# Designing a nanobody against a bacterial dehydratase: a mutation-by-mutation workshop

## The target and its site

The target is a putative pterin-4-alpha-carbinolamine dehydratase from bacteria, possibly a single domain of the full protein. Enzymes of this family help to recycle the pterin cofactor used by certain hydroxylases.

Target sequence: MLLTEDKIKSALLQLNNWKLLDNRIEKKFVFTDFLESIQFINAVATIAETMQHHPEWSNVYNKVTVTLTTHDAGGITQKDITLAEKMDEIENSI

The binder is a nanobody, a single antibody domain that reaches its target mainly through three loops, CDR1, CDR2 and CDR3. Residues are numbered straight along each chain, not by an antibody scheme.

Starting binder sequence: QVQLQESGGGLVQPGGSLRLSCAASGLTAFLFMMGWFRQAPGKEREFVAMINLVEDDTDYADSVKGRFTISRDNGKNTVYLQMDSLKPEDTAVYYCAASRTPDSTRFRAQSNLSWGQGTQVTVSS

Here is the predicted structure of the unmutated complex.
């Protein structure tokens, strides 16, 4: 179920440095080195698979760029917000 | 490992209200369900309420529907149980529980859950 614009904006206030672009939210994560970025990716991969909701992302050295949206819904759902929250938690634990 | 800390229990009169809190700490990014169970003296621990942390879906035991409400803080791993219209039959130790899967059937069956230490709720005249 698509989130209203008000709910998305409210959720973004509680997230760490995510931005809204059209029908998706995006964040660039920066780590100390490549191995930390891979550690982040591996932890998030487990989470994404458990919730059956997967990010669009890329990794260049110590940077991981993530885009979240729910393709079947054509926009942002609670799954996108939840995954973003968990990514922020993983970032803080590394 | 996840640590769960309950709070908010106490003594209340029939018809009263209490709000329980459960704060999760540790490896919380891997939690996908949280909820409450209760155990009265001499009885088996029974399901009370749960919330799916992916989409915030909730479910309740029949005995508490309409009286209890489970919710959580936005962006946090703290869940609440608002207990209204309390009855003496609600007297029990209330346990917070958490799961690494979003499977409600496994949650109700108490399969592979992390548990808090419990908080006493007593409903008495």
């Amino acid at each position: 179920m698509l989130l209203t614009e008000d709910k998305i904006k409210s959720a973004l206030l509680q997230l760490n440095n995510w931005k809204l672009l059209d029908n998706r939210i995006e964040k660039k994560f920066v780590f100390t080195d490549f191995l930390e970025s891979i550690q982040f990716i591996n932890a998030v991969a487990t989470i994404a698979e458990t919730m059956q909701h997967h990010p669009e992302w890329s990794n260049v050295y110590n940077k991981v760029t993530v885009t979240l949206t729910t393709h079947d819904a054509g926009g942002i759902t609670q799954k996108d917000i939840t995954l973003a929250e968990k990514m922020d938690e993983i970032e803080n634990s590394i | 490992q996840v640590q769960l800390q309950e709070s908010g229990g106490g003594l209340v009169q029939p018809g009263g209200s209490l709000r329980l809190s459960c704060a999760a700490s540790g490896l919380t990014a891997f939690l996908f369900m949280m909820g409450w169970f209760r155990q009265a003296p001499g009885k088996e621990r029974e399901f009370v309420a749960m919330i799916n942390l992916v989409e915030d879906d909730t479910d309740y035991a029949d005995s508490v529907k309409g009286r209890f409400t489970i919710s959580r803080d936005n962006g946090k791993n703290t869940v609440y149980l608002q207990m209204d219209s309390l009855k003496p039959e609600d007297t029990a130790v209330y346990y917070c529980a958490a799961s690494r899967t979003p499977d409600s059937t496994r949650f109700r069956a108490q399969s592979n859950l992390s548990w808090g230490q419990g908080t006493q709720v007593t409903v008495s005249s």

Everything said here about structure and binding is computed; nothing has been measured.

The site lies on helices of the target. One part is greasy, with A43, I47, M51 and I90 set among the threonines T46 and T50. The other is polar and charged: Q78, K79, T82, E85, K86 and E89. A binder here has to satisfy both characters at once.

In the starting design, CDR1 covers the greasy part. F30 packs against the target's T46, I47 and I90, and F32 against I47, T50, M51 and K86. A29 packs on E89 and I90, while the backbones of A29 and L31 hydrogen-bond to K86. T28 hydrogen-bonds to E89. In CDR2, V54 packs on M51 and K79 and its backbone hydrogen-bonds to T82, while E55 lies against K79. From the framework, R72 forms a salt bridge with the target's E85, G75 makes a backbone hydrogen bond to E85, and N77 hydrogen-bonds to E89.

For each mutation below, try guessing the result before reading the prediction.

## D to N at position 56

What happens when the aspartate at position 56, in CDR2, becomes asparagine? D56 is acidic and makes only slight contact with the target's Q78. Asparagine is nearly the same size but carries no charge.

Prediction: the mutated design is expected to be a stronger binder, so N56 is carried forward. The new residue still only grazes Q78. As contact hardly changes, the likely gain is the loss of a negative charge in a region where the target has its own acid, E85.

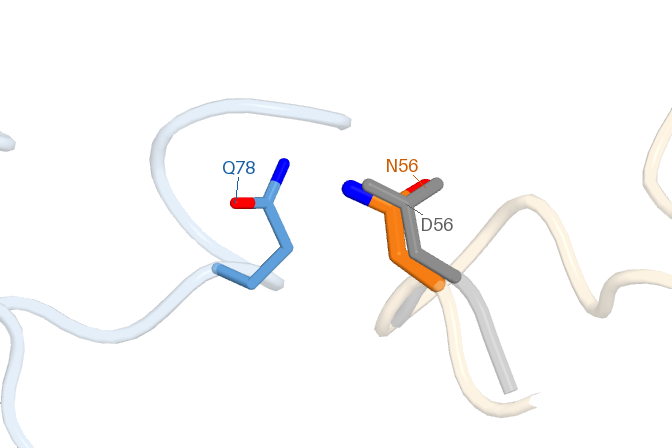
D to N at position 56, with the old side chain in gray, the new one in orange and the target's Q78 in blue. Only one of the repeated predictions is pictured each time, with dashes for its possible hydrogen bonds; the text follows the consensus of the predictions, so the two can differ.

## F to P at position 32, with R to K at position 100

Can CDR1 take a proline at position 32 while CDR3 swaps arginine for lysine at position 100? F32 packs its ring on the target's I47, T50, M51 and K86. R100 makes only light contact with T50.

Prediction: this design is expected to be a far weaker binder, and the working design keeps F32 and R100. No dependable placement on the target emerges for either new residue. Proline is smaller than phenylalanine and lacks its aromatic ring, which may cost greasy contact, but the pair was tested together and the blame cannot be divided.

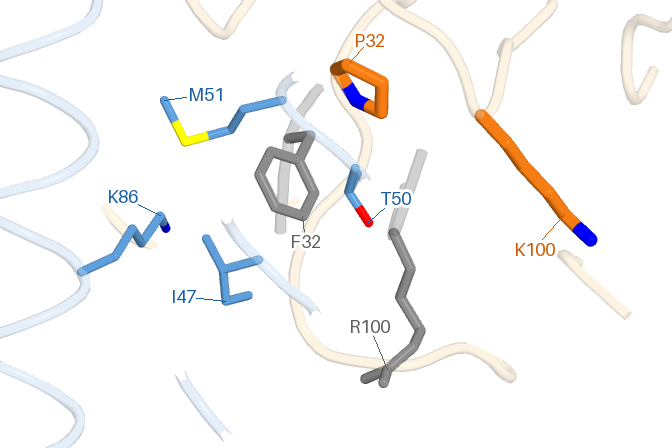
F to P at position 32 and R to K at position 100, with the target's I47, T50, M51 and K86.

## L to Q at position 31, with V to W at position 54

What if CDR1 becomes more polar at position 31 while CDR2 gains a large ring at position 54? L31 hydrogen-bonds to the target's K86 through its backbone. V54 packs on M51 and K79, and its backbone hydrogen-bonds to T82.

Prediction: affinity is much lower, and both mutations are dropped. The modelled complex is too uncertain to assign new contacts. Tryptophan is far bulkier than valine and may not fit where V54 sits, though the glutamine could also contribute.

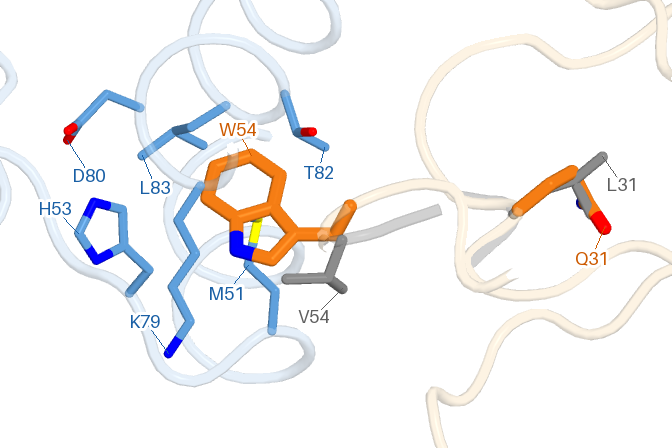
L to Q at position 31 and V to W at position 54, laid onto the earlier design's pose, with the target's M51, H53, K79, D80, T82 and L83.

## L to E at position 31

Now position 31 changes alone, from greasy leucine to acidic glutamate. The known contact of L31 is its backbone hydrogen bond to the target's K86. Would a negative charge near that lysine help?

Prediction: the glutamate design is expected to be a weaker binder, so L31 stays. The backbone bond to K86 survives, and A29 now packs on K86 as well, while G75 loses its backbone bond to E85. The new side chain forms no salt bridge with K86. These contacts do not clearly explain the drop; the cost of replacing a greasy side chain with a charged one is a possible reason.

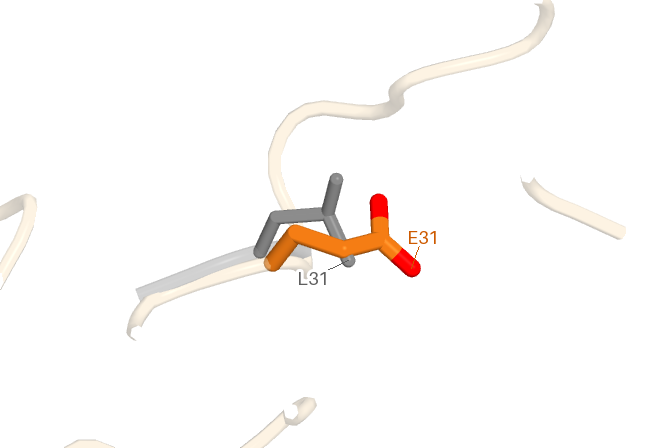
L to E at position 31, where no target residue is close enough to be drawn.

## N to Y at position 56

Back in CDR2, what does a large aromatic side chain do at position 56? In the working design, N56 only grazes the target's Q78.

Prediction: affinity is higher, and Y56 joins the working design. The tyrosine packs on Q78 and hydrogen-bonds to E85, and F30 now also packs on A43. Two backbone hydrogen bonds disappear, from L53 to T82 and from G75 to E85. The larger surface of tyrosine probably outweighs those losses.

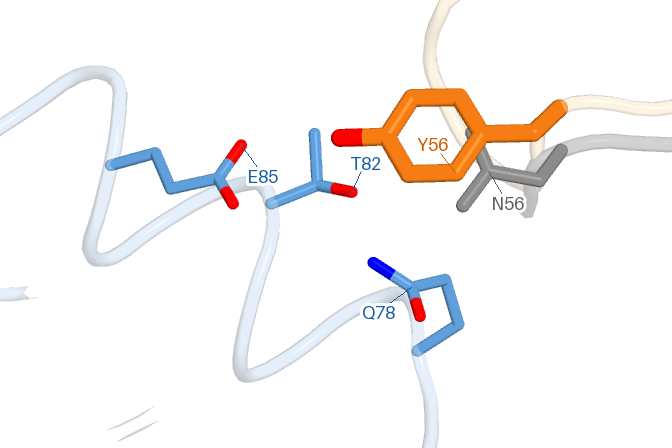
N to Y at position 56, with the target's Q78, T82 and E85.

## L to I at position 53

How much can the shape of a greasy side chain matter? Position 53, in CDR2, changes from leucine to isoleucine, which has the same atoms but branches closer to the backbone. L53 makes only light contact with the target's T82.

Prediction: despite its modest look, this mutation is expected to give a far weaker binder, and L53 is retained. I53 lightly touches T82 and K86, and E55 gains a salt bridge with K79. Against that, F30 loses its packing on A43 and Y56 its hydrogen bond to E85. The changed shape may disturb neighboring contacts, though a drop this large is not fully explained by them.

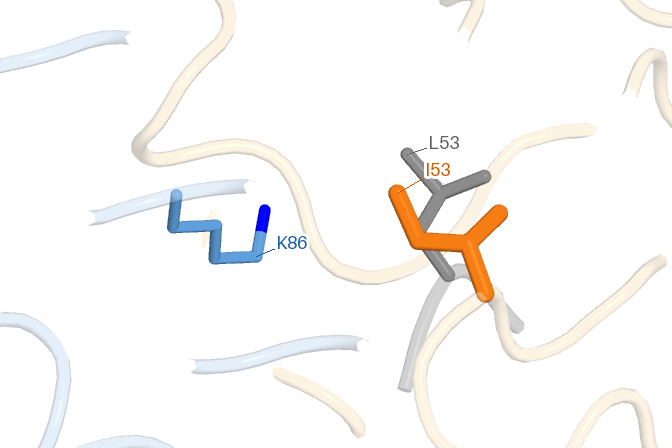
L to I at position 53, with the target's K86.

## F to L at position 32, with L to R at position 53

Suppose position 32 stays greasy but loses its ring, while position 53 gains a positive charge. F32 packs on the target's I47, T50, M51 and K86; L53 lightly touches T82.

Prediction: the double mutant is expected to be a much weaker binder, and neither change is kept. It has no reliable modelled placement. An arginine at position 53 may be repelled by the target's nearby K86, but the loss of the ring at position 32 remains a second suspect.

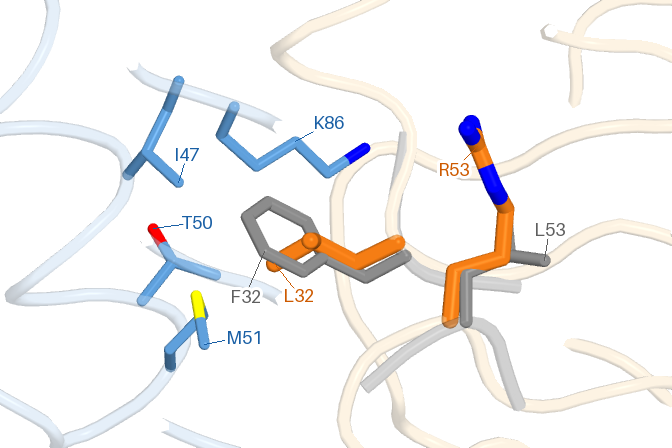
F to L at position 32 and L to R at position 53, with the target's I47, T50, M51 and K86.

## L to M at position 53

Does a longer, more flexible greasy side chain suit position 53? Methionine replaces leucine, whose contact with the target's T82 is slight.

Prediction: affinity is lower, so leucine remains. M53 touches T82 as lightly as before, while F30 no longer packs on A43. Methionine's extra flexibility may be a small cost, but the contacts offer only a partial account.

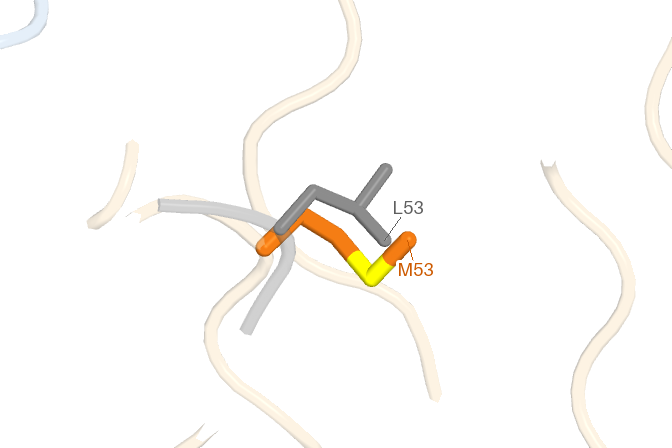
L to M at position 53, where no target residue is close enough to be drawn.

## A to Q at position 29, with R to Q at position 100

Would a longer polar side chain help at position 29 in CDR1, with a neutral one at position 100 in CDR3? A29 packs on the target's E89 and I90 and makes backbone hydrogen bonds to K86 and E89. R100 lightly touches T50.

Prediction: expect a far weaker binder; the working design is unchanged. Q29 packs on I47 and I90 but keeps only the backbone bond to E89. T28 trades its hydrogen bond to E89 for a backbone bond to K86, and F30 loses its packing on A43 and T46. Q100 still only brushes T50. The larger side chain at position 29 probably crowds CDR1, although the pair leaves room for a contribution from position 100.

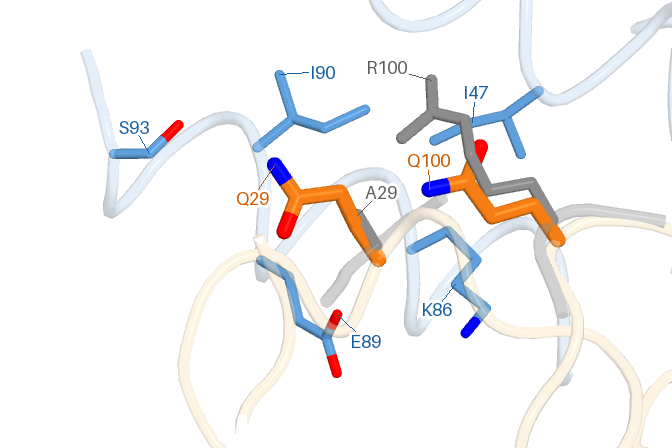
A to Q at position 29 and R to Q at position 100, with the target's I47, K86, E89, I90 and S93.

## E to L at position 55, with Y to N at position 56

What if two neighbors in CDR2 change character together? E55, an acid, packs on the target's K79. Y56 packs on Q78 and hydrogen-bonds to E85.

Prediction: affinity is much lower, and both original residues stay. No trustworthy pose is available for the new pair. Leucine removes a negative charge that suits K79, and asparagine removes a large aromatic surface; either loss could matter.

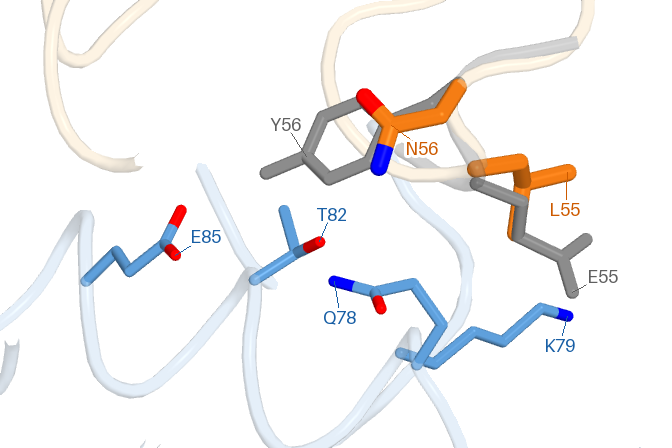
E to L at position 55 and Y to N at position 56, laid onto the earlier design's pose, with the target's Q78, K79, T82 and E85.

## N to D at position 52, with Y to D at position 56

Can CDR2 carry two extra acids? N52 has no steady contact with the target, while Y56 packs on Q78 and hydrogen-bonds to E85.

Prediction: this design is expected to be a far weaker binder and is set aside. Neither aspartate makes a steady contact, though V54 now packs on the target's T82. The added negative charge probably sits poorly near E85, and the tyrosine's contacts are gone too.

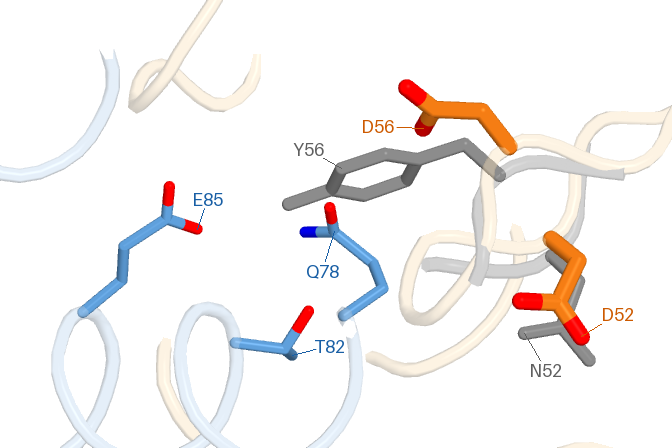
N to D at position 52 and Y to D at position 56, with the target's Q78, T82 and E85.

## F to Y at position 30, with Y to F at position 56

Here a hydroxyl group is added in CDR1 and another removed in CDR2. F30 packs on the target's A43, T46, I47 and I90. Y56 packs on Q78 and hydrogen-bonds to E85. Which matters more, the hydroxyls or the rings?

Prediction: the pair is expected to make a stronger binder, and the working design now carries Y30 and F56. Y30 still packs on T46, I47 and I90 but no longer on A43; F56 keeps Q78 and gives up the bond to E85. Both positions remain aromatic, which may be why the packing largely holds. The bond to E85 evidently is not essential to the prediction, but the gain cannot be assigned to one mutation.

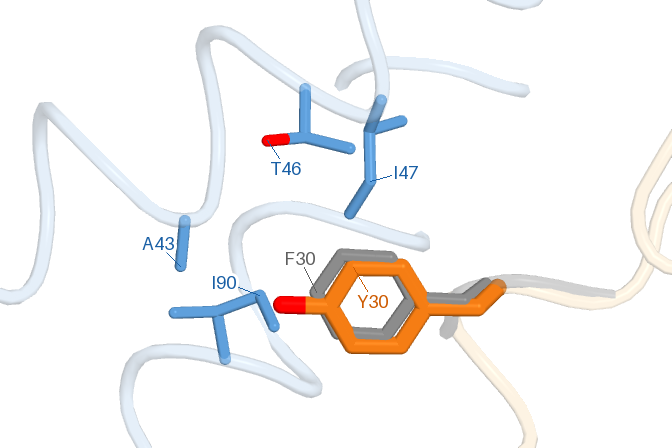
F to Y at position 30, with the target's A43, T46, I47 and I90.

## F to M at position 32, with F to L at position 56

Can two rings be exchanged for flexible greasy chains? F32 packs on the target's I47, T50, M51 and K86, and F56 packs on Q78.

Prediction: affinity is higher, and both M32 and L56 are carried forward. Each new residue packs on the same target residues as the old one, and V54 also packs on K79. Staying greasy seems to be enough to preserve these contacts. Which mutation brings the improvement is unknown.

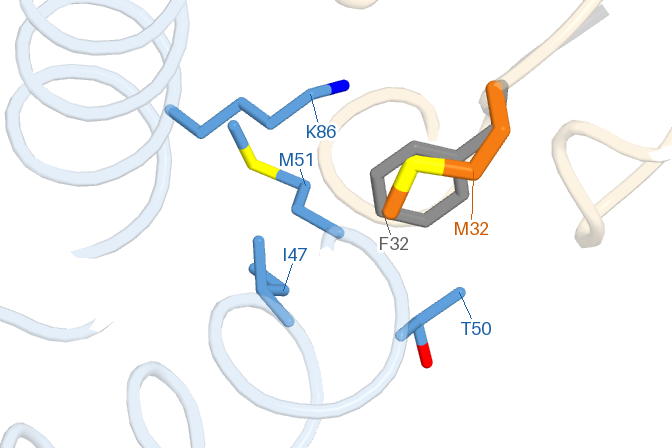
F to M at position 32, with the target's I47, T50, M51 and K86.

## V to N at position 54, with L to S at position 56

What if CDR2 turns polar at two positions? V54 packs on the target's M51 and K79, with a backbone hydrogen bond to T82. L56 packs on Q78.

Prediction: the resulting design is expected to be a much weaker binder, so V54 and L56 remain. The new residues have no dependable modelled contacts. Both mutations give up greasy surface, the likely common cause, but their shares cannot be separated.

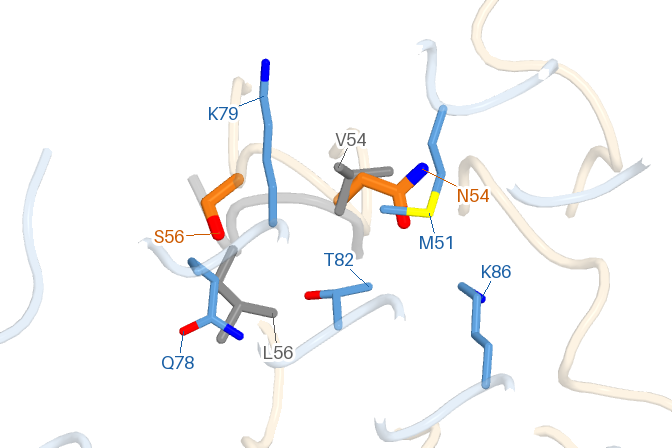
V to N at position 54 and L to S at position 56, with the target's M51, Q78, K79, T82 and K86.

## A to Y at position 29

Does a large aromatic residue find more to hold at position 29? A29 packs on the target's E89 and I90, with backbone hydrogen bonds to K86 and E89.

Prediction: affinity is far lower, and alanine stays. Y29 actually packs on more of the target, reaching I47, K86, E89 and I90, but its backbone bond to E89 is lost and Y30 no longer packs on I90. Tyrosine's bulk probably displaces its neighbor, so more contact at one residue need not help the whole.

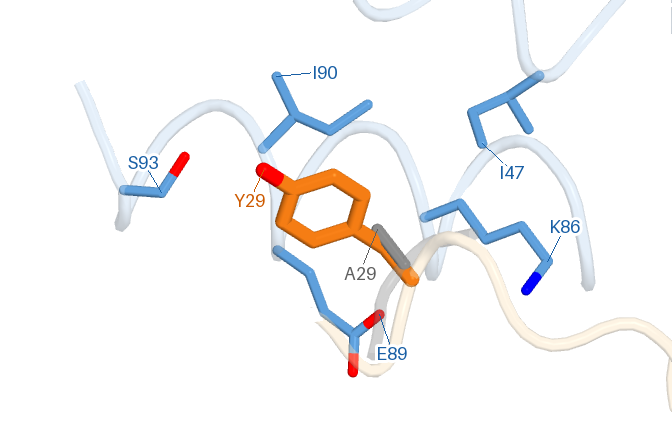
A to Y at position 29, with the target's I47, K86, E89, I90 and S93.

## Y to F at position 30, with L to R at position 56

Would a positive charge at position 56 profit from the target's acidic E85, while position 30 returns to phenylalanine? Y30 packs on T46, I47 and I90; L56 packs on Q78.

Prediction: this is expected to be a far weaker binder, and both mutations are rejected. F30 retains all three contacts. R56 still packs on Q78 and gains a salt bridge with E85, and E55 gains one with K79. On contacts alone the design looks improved, so they do not explain the result. One possibility is that burying charge costs more than the salt bridges return.

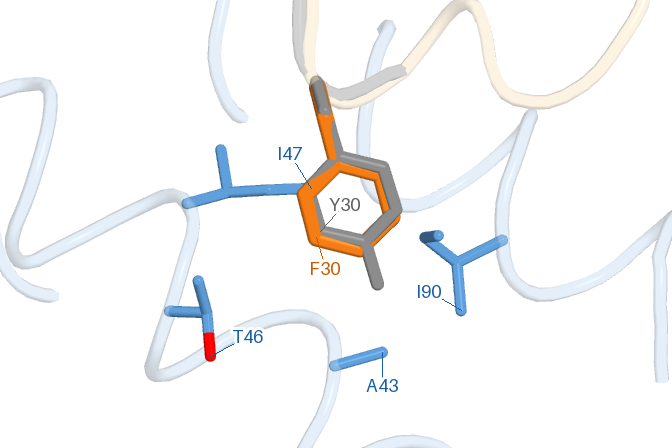
Y to F at position 30, with the target's A43, T46, I47 and I90.

## Y to K at position 30, with L to S at position 56

What becomes of the greasy contact if position 30 gets a lysine and position 56 a small polar serine? Y30 packs on the target's T46, I47 and I90, and L56 on Q78.

Prediction: affinity is much lower, and the working design stands. The new residues cannot be placed reliably. A charged lysine is a poor match for I47 and I90, and serine offers little surface, so either or both may be responsible.

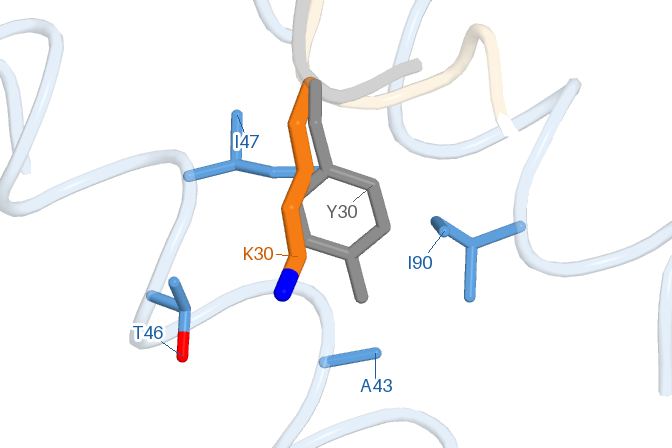
Y to K at position 30, laid onto the earlier design's pose, with the target's A43, T46, I47 and I90.

## L to F at position 53

Position 53 comes up again, this time with an aromatic ring in place of leucine. In the working design, the backbone of L53 hydrogen-bonds to the target's T82.

Prediction: the two designs are expected to bind about equally well, and L53 is kept. F53 makes the same backbone bond to T82. That bond does not rely on the side chain's identity, which may be why so little changes.

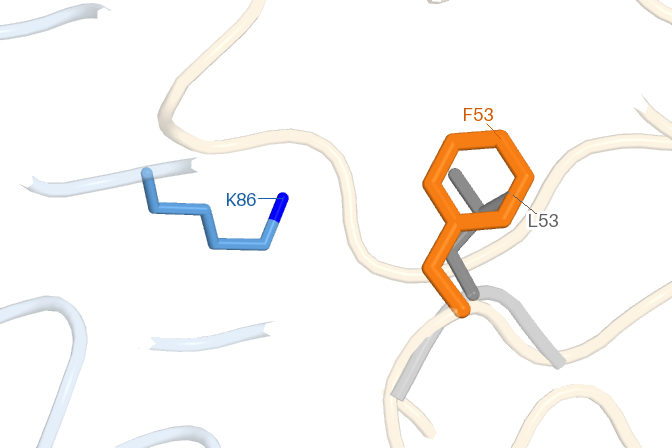
L to F at position 53, with the target's K86.

## T to M at position 28, with Y to P at position 30

Finally, what if CDR1 loses a polar residue at position 28 and its ring at position 30? T28 hydrogen-bonds to the target's E89, and Y30 packs on T46, I47 and I90.

Prediction: a far weaker binder is expected, and neither mutation is adopted. No firm pose supports new contacts. Methionine cannot replace threonine's hydroxyl, and proline lacks tyrosine's aromatic surface; the test does not say which loss counts more.

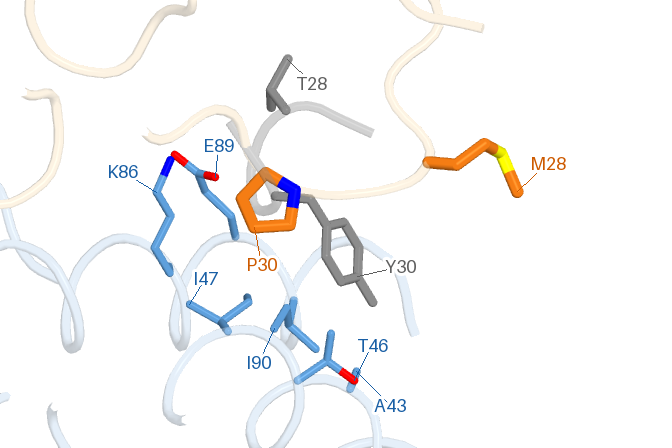
T to M at position 28 and Y to P at position 30, with the target's A43, T46, I47, K86, E89 and I90.

## The final design

The best design is the one carrying Y30, M32 and L56, where the start had F30, F32 and D56. It is predicted to be a far stronger binder than the starting design, and its modelled interface is confident.

Final binder sequence: QVQLQESGGGLVQPGGSLRLSCAASGLTAYLMMMGWFRQAPGKEREFVAMINLVELDTDYADSVKGRFTISRDNGKNTVYLQMDSLKPEDTAVYYCAASRTPDSTRFRAQSNLSWGQGTQVTVSS

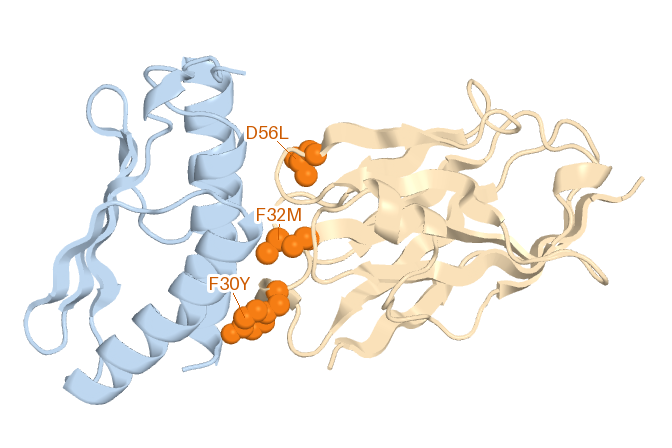
The whole final complex, with the target in pale blue, the binder in pale orange and the side chains that differ from the start as orange spheres.

## What this target wants from a binder

The predictions favor a greasy CDR1 surface over the target's T46, I47, T50, M51 and I90. Position 30 does well with an aromatic residue; lysine and proline fail there, though always with a partner mutation. Position 32 accepts phenylalanine or methionine, while the failures of leucine and proline also came in pairs. Position 29 favors small alanine: tyrosine alone is much worse. Position 31 favors leucine over glutamate, even though the backbone bond to K86 survives the change.

In CDR2, position 56 favors a neutral side chain with surface to lay on Q78. Asparagine improves on aspartate, and tyrosine on asparagine; phenylalanine and leucine appear in later gains, shared with other mutations. Aspartate, serine and arginine there all belong to failed pairs. Position 53 is sensitive to shape: leucine and phenylalanine are about equal, methionine is worse and isoleucine far worse. Keeping valine at 54 and glutamate at 55, beside K79, is the cautious choice, as their replacements failed only in company.

T28, R72 and N77 supply polar contacts to E89 and E85. R72 and N77 were never varied, so their importance is inferred from contacts alone. Above all, the predictions advise against bulk at position 29, against acids at positions 31 and 56, and against trusting a new salt bridge or a longer list of contacts as proof of a better design.